# Reshaping a minibinder against a YCII-related protein

The target was a YCII-related domain-containing protein from Actinomycetes, and the starting design was an 83-residue helical minibinder.

Target sequence: MPRYLVELQYTVDRAGRQPLHPAHADNLHRLAEEGVLLLAGPLTGENAGILLYEADDREHLQRLLDEEPYVEGGIVARTRVREWAPGKGSWITGSSRPARSVGA

Starting design: MEEELSDEEKERQLIRAFRIAYRIMLRRFGKYSDESLAKVASYYSKEEVEEYYELLEKHKGHFSKKEYPEILDFFEALLKFFR

The predicted pose of the binder on its target:
């Protein structure tokens, strides 16, 4: 499955995001349980977040992003999406997603 | 130059955020159960919810007659988890 590195740049600071935070946190937790969200966190020293998705394709990713509460709430100034093929790293193993179909 | 965000501007931003957020939170949490509301309340402090409630009352005129009672009911439900 393709993996996407996504950056969300916010229009408001943390206090301004707080009204949406419960919905945002719930969405990330649900996607992590589904194995669709591999990593997420704020960029240190920036008003932005980085997310690593594993989605069926770019169209599936776009639906996930459109439903993201910060995006839906209109506080994301820019969304940058880059497809990524990570080949190495300790975080590549131990995924919660079972191997159903092996890509070579 | 003015400070980028006066206290009035900060309040307006929060109120706009709540107009948007209540629809999202009602869709995700407010129709489901008291358990879901308790989960939402866990992301806020009592002081935050009290402050938000006061801001909603102060800015009642920024909401339609339909949406204001709904948003107020949601925050009243949240407040009972802090007593």
């Amino acid at each position: 499955m393709p993996r996407y590195l996504v950056e969300l740049q916010y229009t408001v600071d943390r206090a301004g995001r707080q009204p949406l935070h419960p919905a945002h946190a719930d969405n990330l937790h649900r996607l992590a349980e589904e194995g669709v969200l591999l990593l997420a966190g704020p960029l240190t020293g920036e008003n932005a977040g980085i997310l690593l998705y594993e989605a069926d394709d770019r169209e599936h990713l776009q639906r996930l992003l459109d439903e993201e509460p910060y995006v839906e709430g209109g506080i994301v100034a820019r969304t940058r999406v880059r497809e990524w093929a990570p080949g190495k790293g300790s975080w590549i193993t131990g995924s919660s997603r079972p191997a159903r179909s092996v890509g070579a | 130059m003015e400070e980028e965000l006066s206290d009035e501007e900060k309040e307006r931003q929060l109120i706009r955020a709540f107009r948007i957020a209540y629809r999202i939170m009602l869709r995700r949490f407010g129709k489901y159960s008291d358990e879901s509301l308790a989960k939402v309340a866990s992301y806020y402090s009592k002081e935050e919810v009290e402050e938000y409630y006061e801001l909603l009352e102060k800015h009642k005129g920024h909401f339609s007659k339909k949406e204001y009672p709904e948003i107020l009911d949601f925050f009243e439900a949240l407040l009972k988890f802090f007593r």

All structures and binding outcomes here were computed rather than measured.

The binder's first helix lay across target Pro19, Leu20, Pro69, Glu72 and Gly73, with Arg27 and Arg28 forming salt bridges to target Glu72 and Asp26. Tyr43 in the second helix and Tyr44 in the following loop met the target around Gln18 and Pro22.

Each round made swaps in the parent, the best design so far, and was compared with it. Residues belong to the binder unless marked as the target's.

## Round 1

Our model suggested that swapping Leu14 to Tyr and Tyr43 to Asn hindered recognition of the target. Leu14, in the first helix, had rested on target Pro19, while Tyr43 had covered target His21, Pro22 and Ala25. A small asparagine probably could not replace that ring, but the variant had no reliable pose to confirm it. The parent was kept.

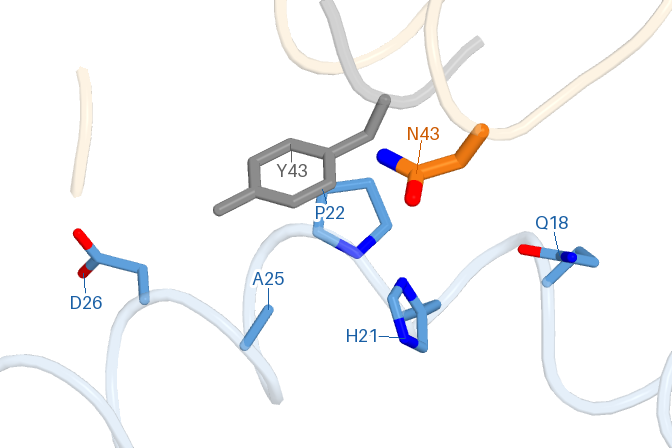
Tyr43 to Asn, with the old side chain gray, the new one orange, and target residues including His21, Pro22 and Ala25 blue. Each close-up shows one of several predicted models, with close polar atoms joined by dashes; some don't hold up in repeat predictions, and the text doesn't count them.

## Round 2

Owing to Arg27 to His, Lys39 to Tyr and Tyr44 to Thr, the predicted complex weakened. Arg27 and the second helix's Lys39 had paired with target Glu72 and Asp26, and Tyr44 had lain against target Gln18 and Pro19. The variant could not be placed with confidence, perhaps because it gave up both positive charges and an aromatic ring. It was set aside.

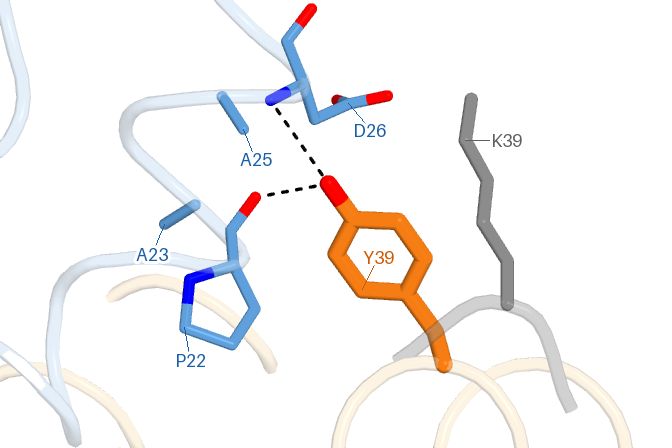
Lys39 to Tyr, beside target Pro22, Ala25 and Asp26.

## Round 3

For the variant with Ala17 to Lys, Phe18 to Glu and Glu48 to Tyr, predicted affinity declined. Ala17 and Phe18 had packed from the first helix onto target Pro19, while Glu48, in the third, only grazed target Gln18. Charged groups plausibly suited the nonpolar proline ring poorly, though the new pose was uncertain. The parent stayed.

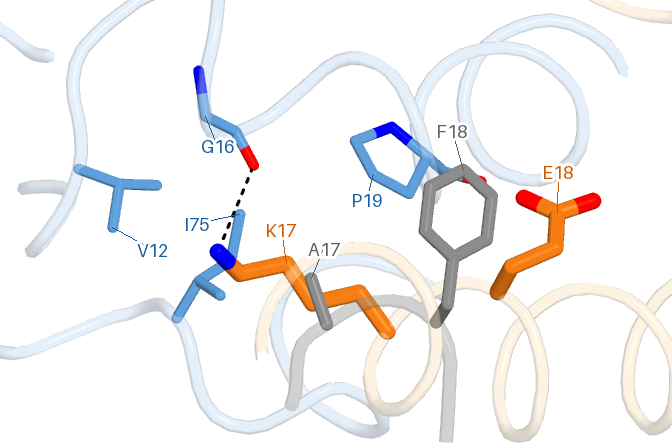
Ala17 to Lys and Phe18 to Glu, near target Val12, Pro19 and Ile75.

## Round 4

Swapping Phe18 to Leu and Phe29 to Asn made predicted binding much stronger. Leu18 still touched target Pro19, whereas Asn29, in the first helix, gave up the phenylalanine's contact with target Asp26.

Elsewhere, Tyr44 gained packing on target Pro19, Glu48 hydrogen-bonded to target Gln18, and Arg28 traded its salt bridge for a hydrogen bond to the backbone of target Glu67. Removing the rings may have let the binder settle differently. Both swaps entered the new parent.

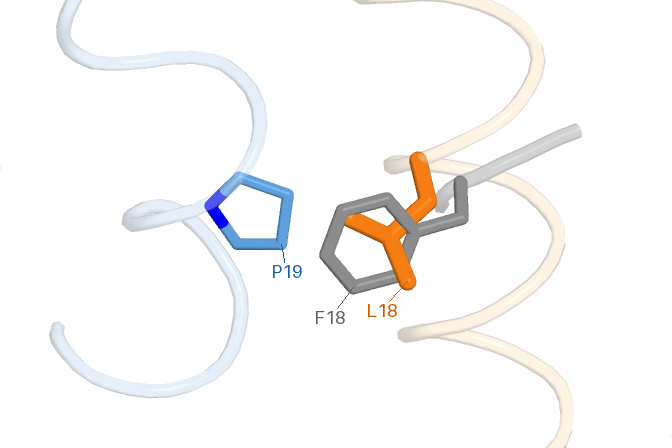
Phe18 to Leu, beside target Pro19.

## Round 5

With Arg16 to Lys, Arg28 to Glu and Glu48 to Ala, predicted affinity fell far below the parent's. Arg16, in the first helix, had hardly reached the target, but Arg28 had hydrogen-bonded to target Asn27 and Glu67, and Glu48 to target Gln18. No dependable pose emerged. Losing those bonds and placing a carboxylate near acidic target residues may both have hurt. The swaps were dropped.

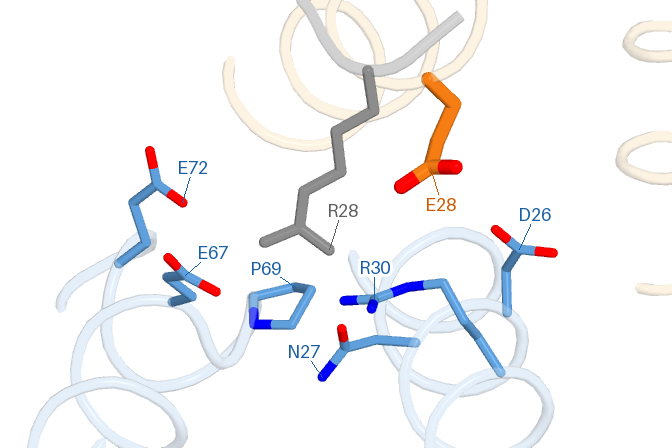
Arg28 to Glu, with the variant laid onto the parent's pose, near target Asp26, Asn27, Arg30 and Glu67.

## Round 6

The predicted consequence of Ala17 to Trp, Ile24 to Arg and Tyr44 to Thr was greatly weakened binding. Ala17 had sat against target Pro19 and Leu20, and Ile24, farther along the helix, against target Pro69 and Glu72. Tryptophan may have been too bulky and arginine too polar, while Tyr44's ring was lost again. With the pose unresolved, these remained guesses, and the parent stood.

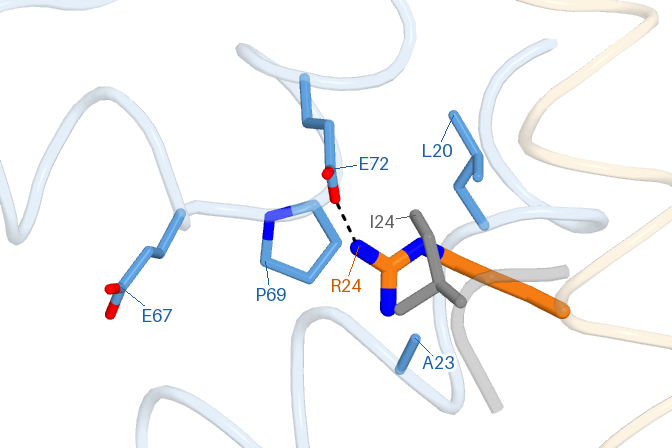
Ile24 to Arg, near target Leu20, Pro69 and Glu72.

## Round 7

Our model suggested that Tyr44 to Ile and Glu48 to Val severely hindered recognition. Tyr44 had spanned target Gln18, Pro19 and Pro22 and hydrogen-bonded to the backbone of target Pro19, while Glu48 had bonded to target Gln18. Neither replacement side chain can form hydrogen bonds, which might explain why no convincing pose was found. Neither was kept.

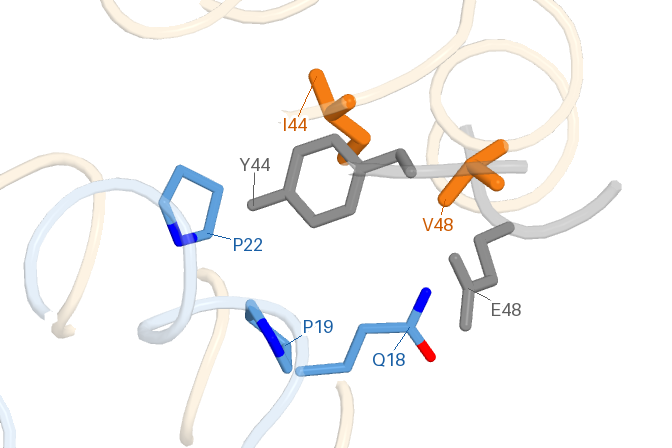
Tyr44 to Ile and Glu48 to Val, beside target Gln18, Pro19 and Pro22.

## Round 8

Owing to Leu14 to Ile, Tyr44 to Ile and Tyr52 to Phe, the modelled complex weakened sharply. All three original residues had touched target Pro19, Tyr52 doing so from the third helix. The variant's placement was uncertain, and the parent remained. Suspicion fell on losing Tyr44, the least conservative change and one shared with other weakened variants, although it was never tested alone.

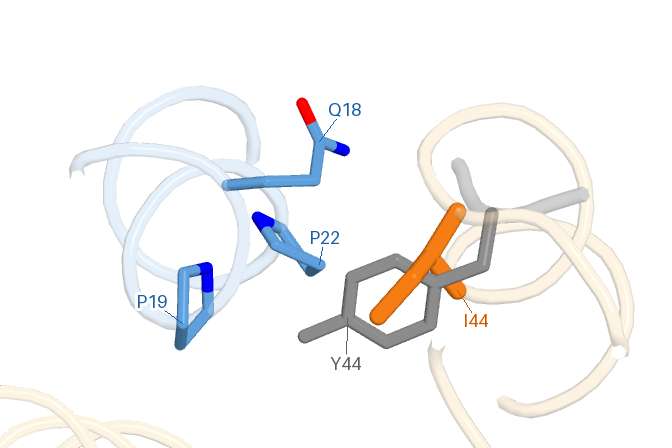
Tyr44 to Ile, near target Gln18, Pro19 and Pro22.

## Round 9

For the variant with Gln13 to Ile, Ala17 to Leu and Asn29 to Leu, all in the first helix, computed affinity declined. Ile13 only brushed target Val12, which glutamine had packed against. Leu17 reached target Val12 and Ile75 and kept target Pro19, but lost target Leu20. Position 29 still made no lasting contact. These mixed changes did not clearly explain the decline, and the parent was retained.

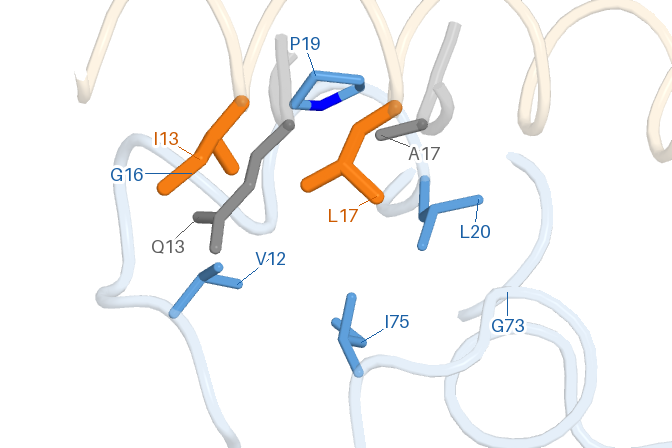
Ala17 to Leu and Gln13 to Ile, near target Val12, Pro19, Leu20 and Ile75.

## Round 10

Swapping Ala21 to Asn and Asn29 to Tyr made predicted binding stronger. In the first helix, Ala21 had touched only target Leu20. Asn21 added target Pro19 and Pro22 and hydrogen-bonded to the backbone of target Ala23. Tyr29 packed against target Asp26 and hydrogen-bonded to it, as phenylalanine's side chain could not.

Ile20, Ile24 and Met25 also gained packing. Together these gains apparently outweighed losing Arg28's hydrogen bonds and Lys39's salt bridge. The variant became the parent.

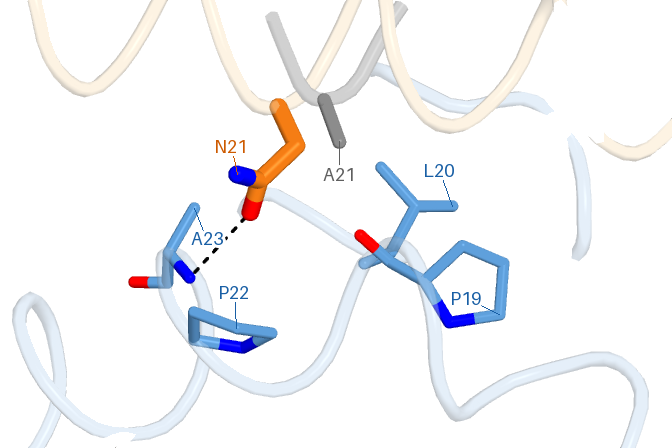
Ala21 to Asn, among target Pro19, Leu20, Pro22 and Ala23.

## Round 11

With Met25 to Arg, Arg28 to Phe and Tyr52 to Phe, expected affinity fell steeply relative to the parent. Met25 had packed from the first helix onto target Pro22, Ala23 and Asp26. Arg28 had regained its salt bridge to target Asp26, and Tyr52 was peripheral. Charging a packing position while removing that bridge may have been costly, but no trustworthy pose showed it. The swaps were discarded.

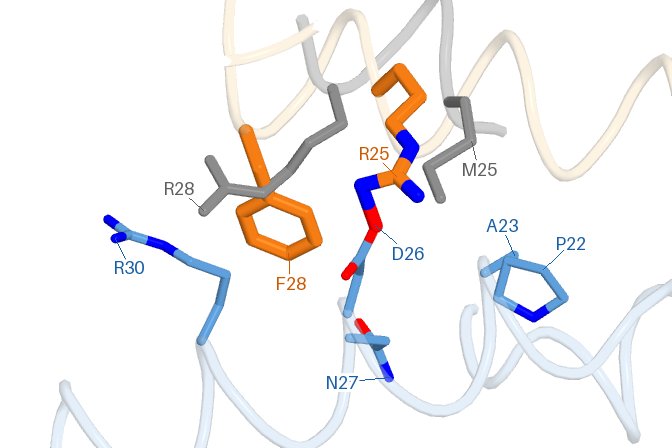
Arg28 to Phe and Met25 to Arg, near target Pro22, Ala23, Asp26 and Arg30.

## Round 12

The predicted consequence of Glu2 to Tyr, Leu14 to Ser and Ser33 to Thr was strengthened binding. In the N-terminal loop, Glu2 had made no stable contact, whereas Tyr2 lay on target Val12, Asp13 and Gly16. Ser14 largely withdrew from target Pro19, and loop position 33 still had no steady partner. The ring's added surface was the likeliest explanation, though it was not isolated. All three swaps were carried forward.

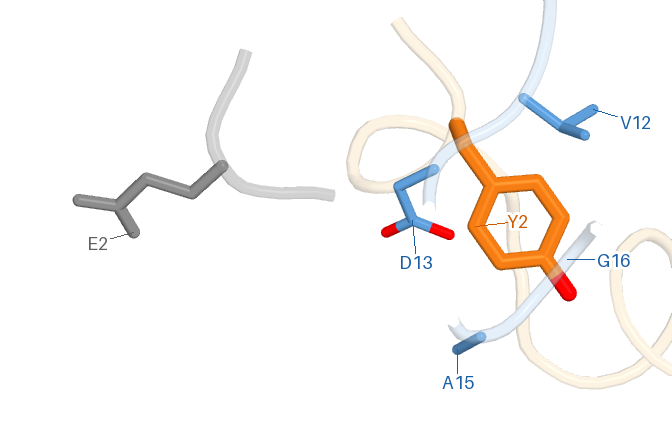
Glu2 to Tyr, with the old binder laid onto the new pose, near target Val12, Asp13 and Gly16.

## Round 13

Our model suggested that Ala17 to Leu, Ile20 to Thr and Met25 to Leu enhanced recognition. Along the first helix, Leu17 traded target Pro19 for target Ile75 while keeping target Leu20. Thr20 also held target Leu20 but released target Gly73, and Leu25 kept target Ala23 and Asp26 but not Pro22.

Leu17 had also appeared in the weaker variant of round 9, so its value probably depended on its surroundings, perhaps including room left by the smaller Thr20. This became the parent.

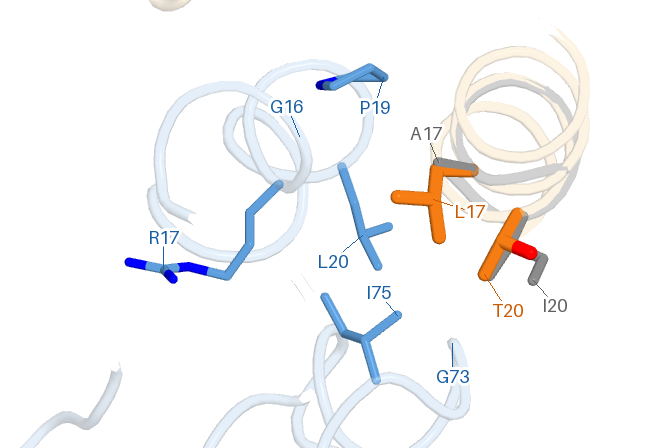
Ala17 to Leu and Ile20 to Thr, near target Pro19, Leu20, Gly73 and Ile75.

## Round 14

Owing to Asn21 to Tyr and Tyr43 to Phe, the predicted complex weakened greatly. Tyr21 lost asparagine's hydrogen bond to the backbone of target Ala23. Phe43, lacking a hydroxyl, lost the bonds Tyr43 had been making to target Asp26 and His29, though its backbone bonded to target Gln18.

Leu25 and Tyr29 also lost packing on target Asp26. New contacts from Gln13, Leu17 and Thr20 apparently could not compensate, and the parent stayed.

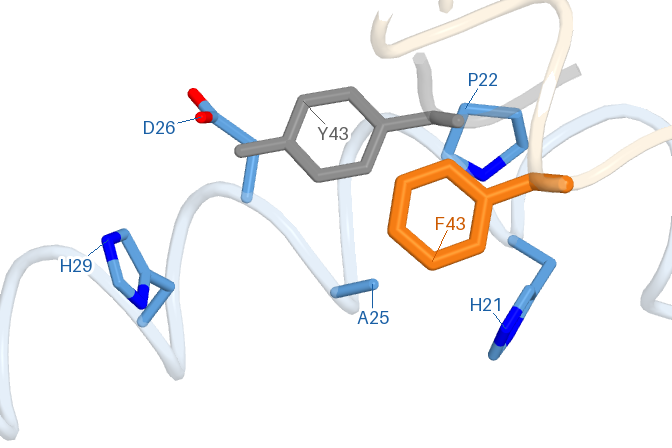
Tyr43 to Phe, near target Pro22, Ala25, Asp26 and His29.

## Round 15

For the variant with Ser14 to Asn, Ile24 to Ala and Tyr29 to Asp, predicted affinity declined drastically. Ser14 had been marginal, but Ile24 had bridged target Ala23, Pro69 and Glu72, and Tyr29 had held target Asp26. Alanine probably left a gap, and aspartate may have repelled the target's carboxylate, although the pose was too uncertain to tell. The variant was set aside.

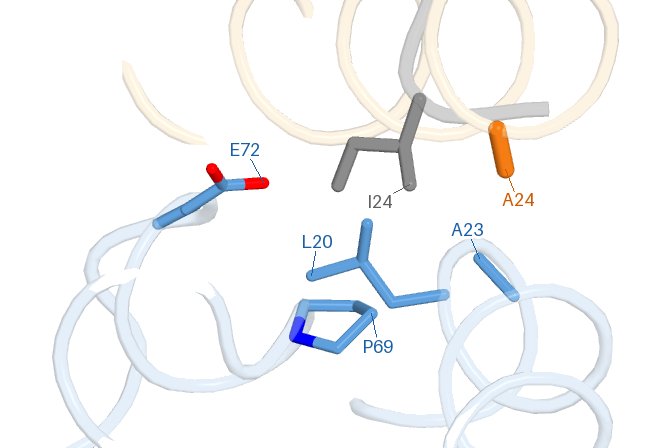
Ile24 to Ala, near target Ala23, Pro69 and Glu72.

## Round 16

Swapping Ser14 to Val and Glu48 to Asn made predicted binding essentially no different. Val14 restored packing on target Pro19, while the shorter Asn48 lost the hydrogen bond to target Gln18. The changes may have offset each other, or neither may have mattered much. The parent was kept.

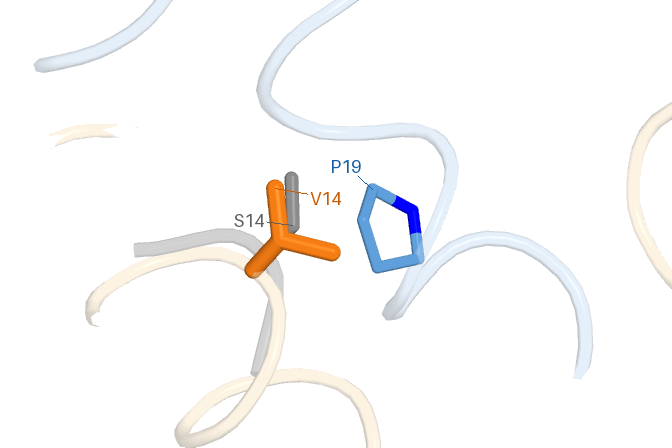
Ser14 to Val, beside target Pro19.

## The final design

The best design came from round 13, with a confidently modelled interface and far better predicted binding than the start. It carried Tyr2, Ser14, Leu17, Leu18, Thr20, Asn21, Leu25, Tyr29 and Thr33.

Final design: MYEELSDEEKERQSIRLLRTNYRILLRRYGKYTDESLAKVASYYSKEEVEEYYELLEKHKGHFSKKEYPEILDFFEALLKFFR

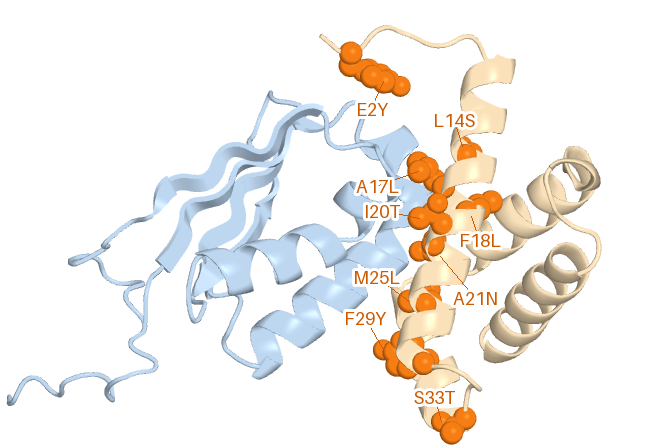
The final complex, with the target pale blue, the binder pale orange and side chains that differ from the start as orange spheres.

## What this target wants from a binder

Because swaps came in groups, these preferences are inferences. The predictions favored medium-sized nonpolar side chains along the first helix: Leu17 on target Leu20 and Ile75, Leu18 on target Pro19, and Ile24 and Leu25 around target Ala23. Aromatic rings extended the interface, with Tyr2 on target Val12 and Tyr44 on target Pro22.

They also favored well-placed polar groups: a compact Asn21 for the backbone of target Ala23, tyrosine hydroxyls at 29 and 43 for target Asp26, and Arg27 opposite target Glu72. Position 14 accepted serine or valine, and Glu48's hydrogen bond could be given up alongside Val14.

The predictions argued against charges at packing positions 17, 18, 24 and 25, large rings at 17 or 21, and acids at 28 or 29. They also discouraged shrinking Ile24 or replacing Tyr43 or Tyr44.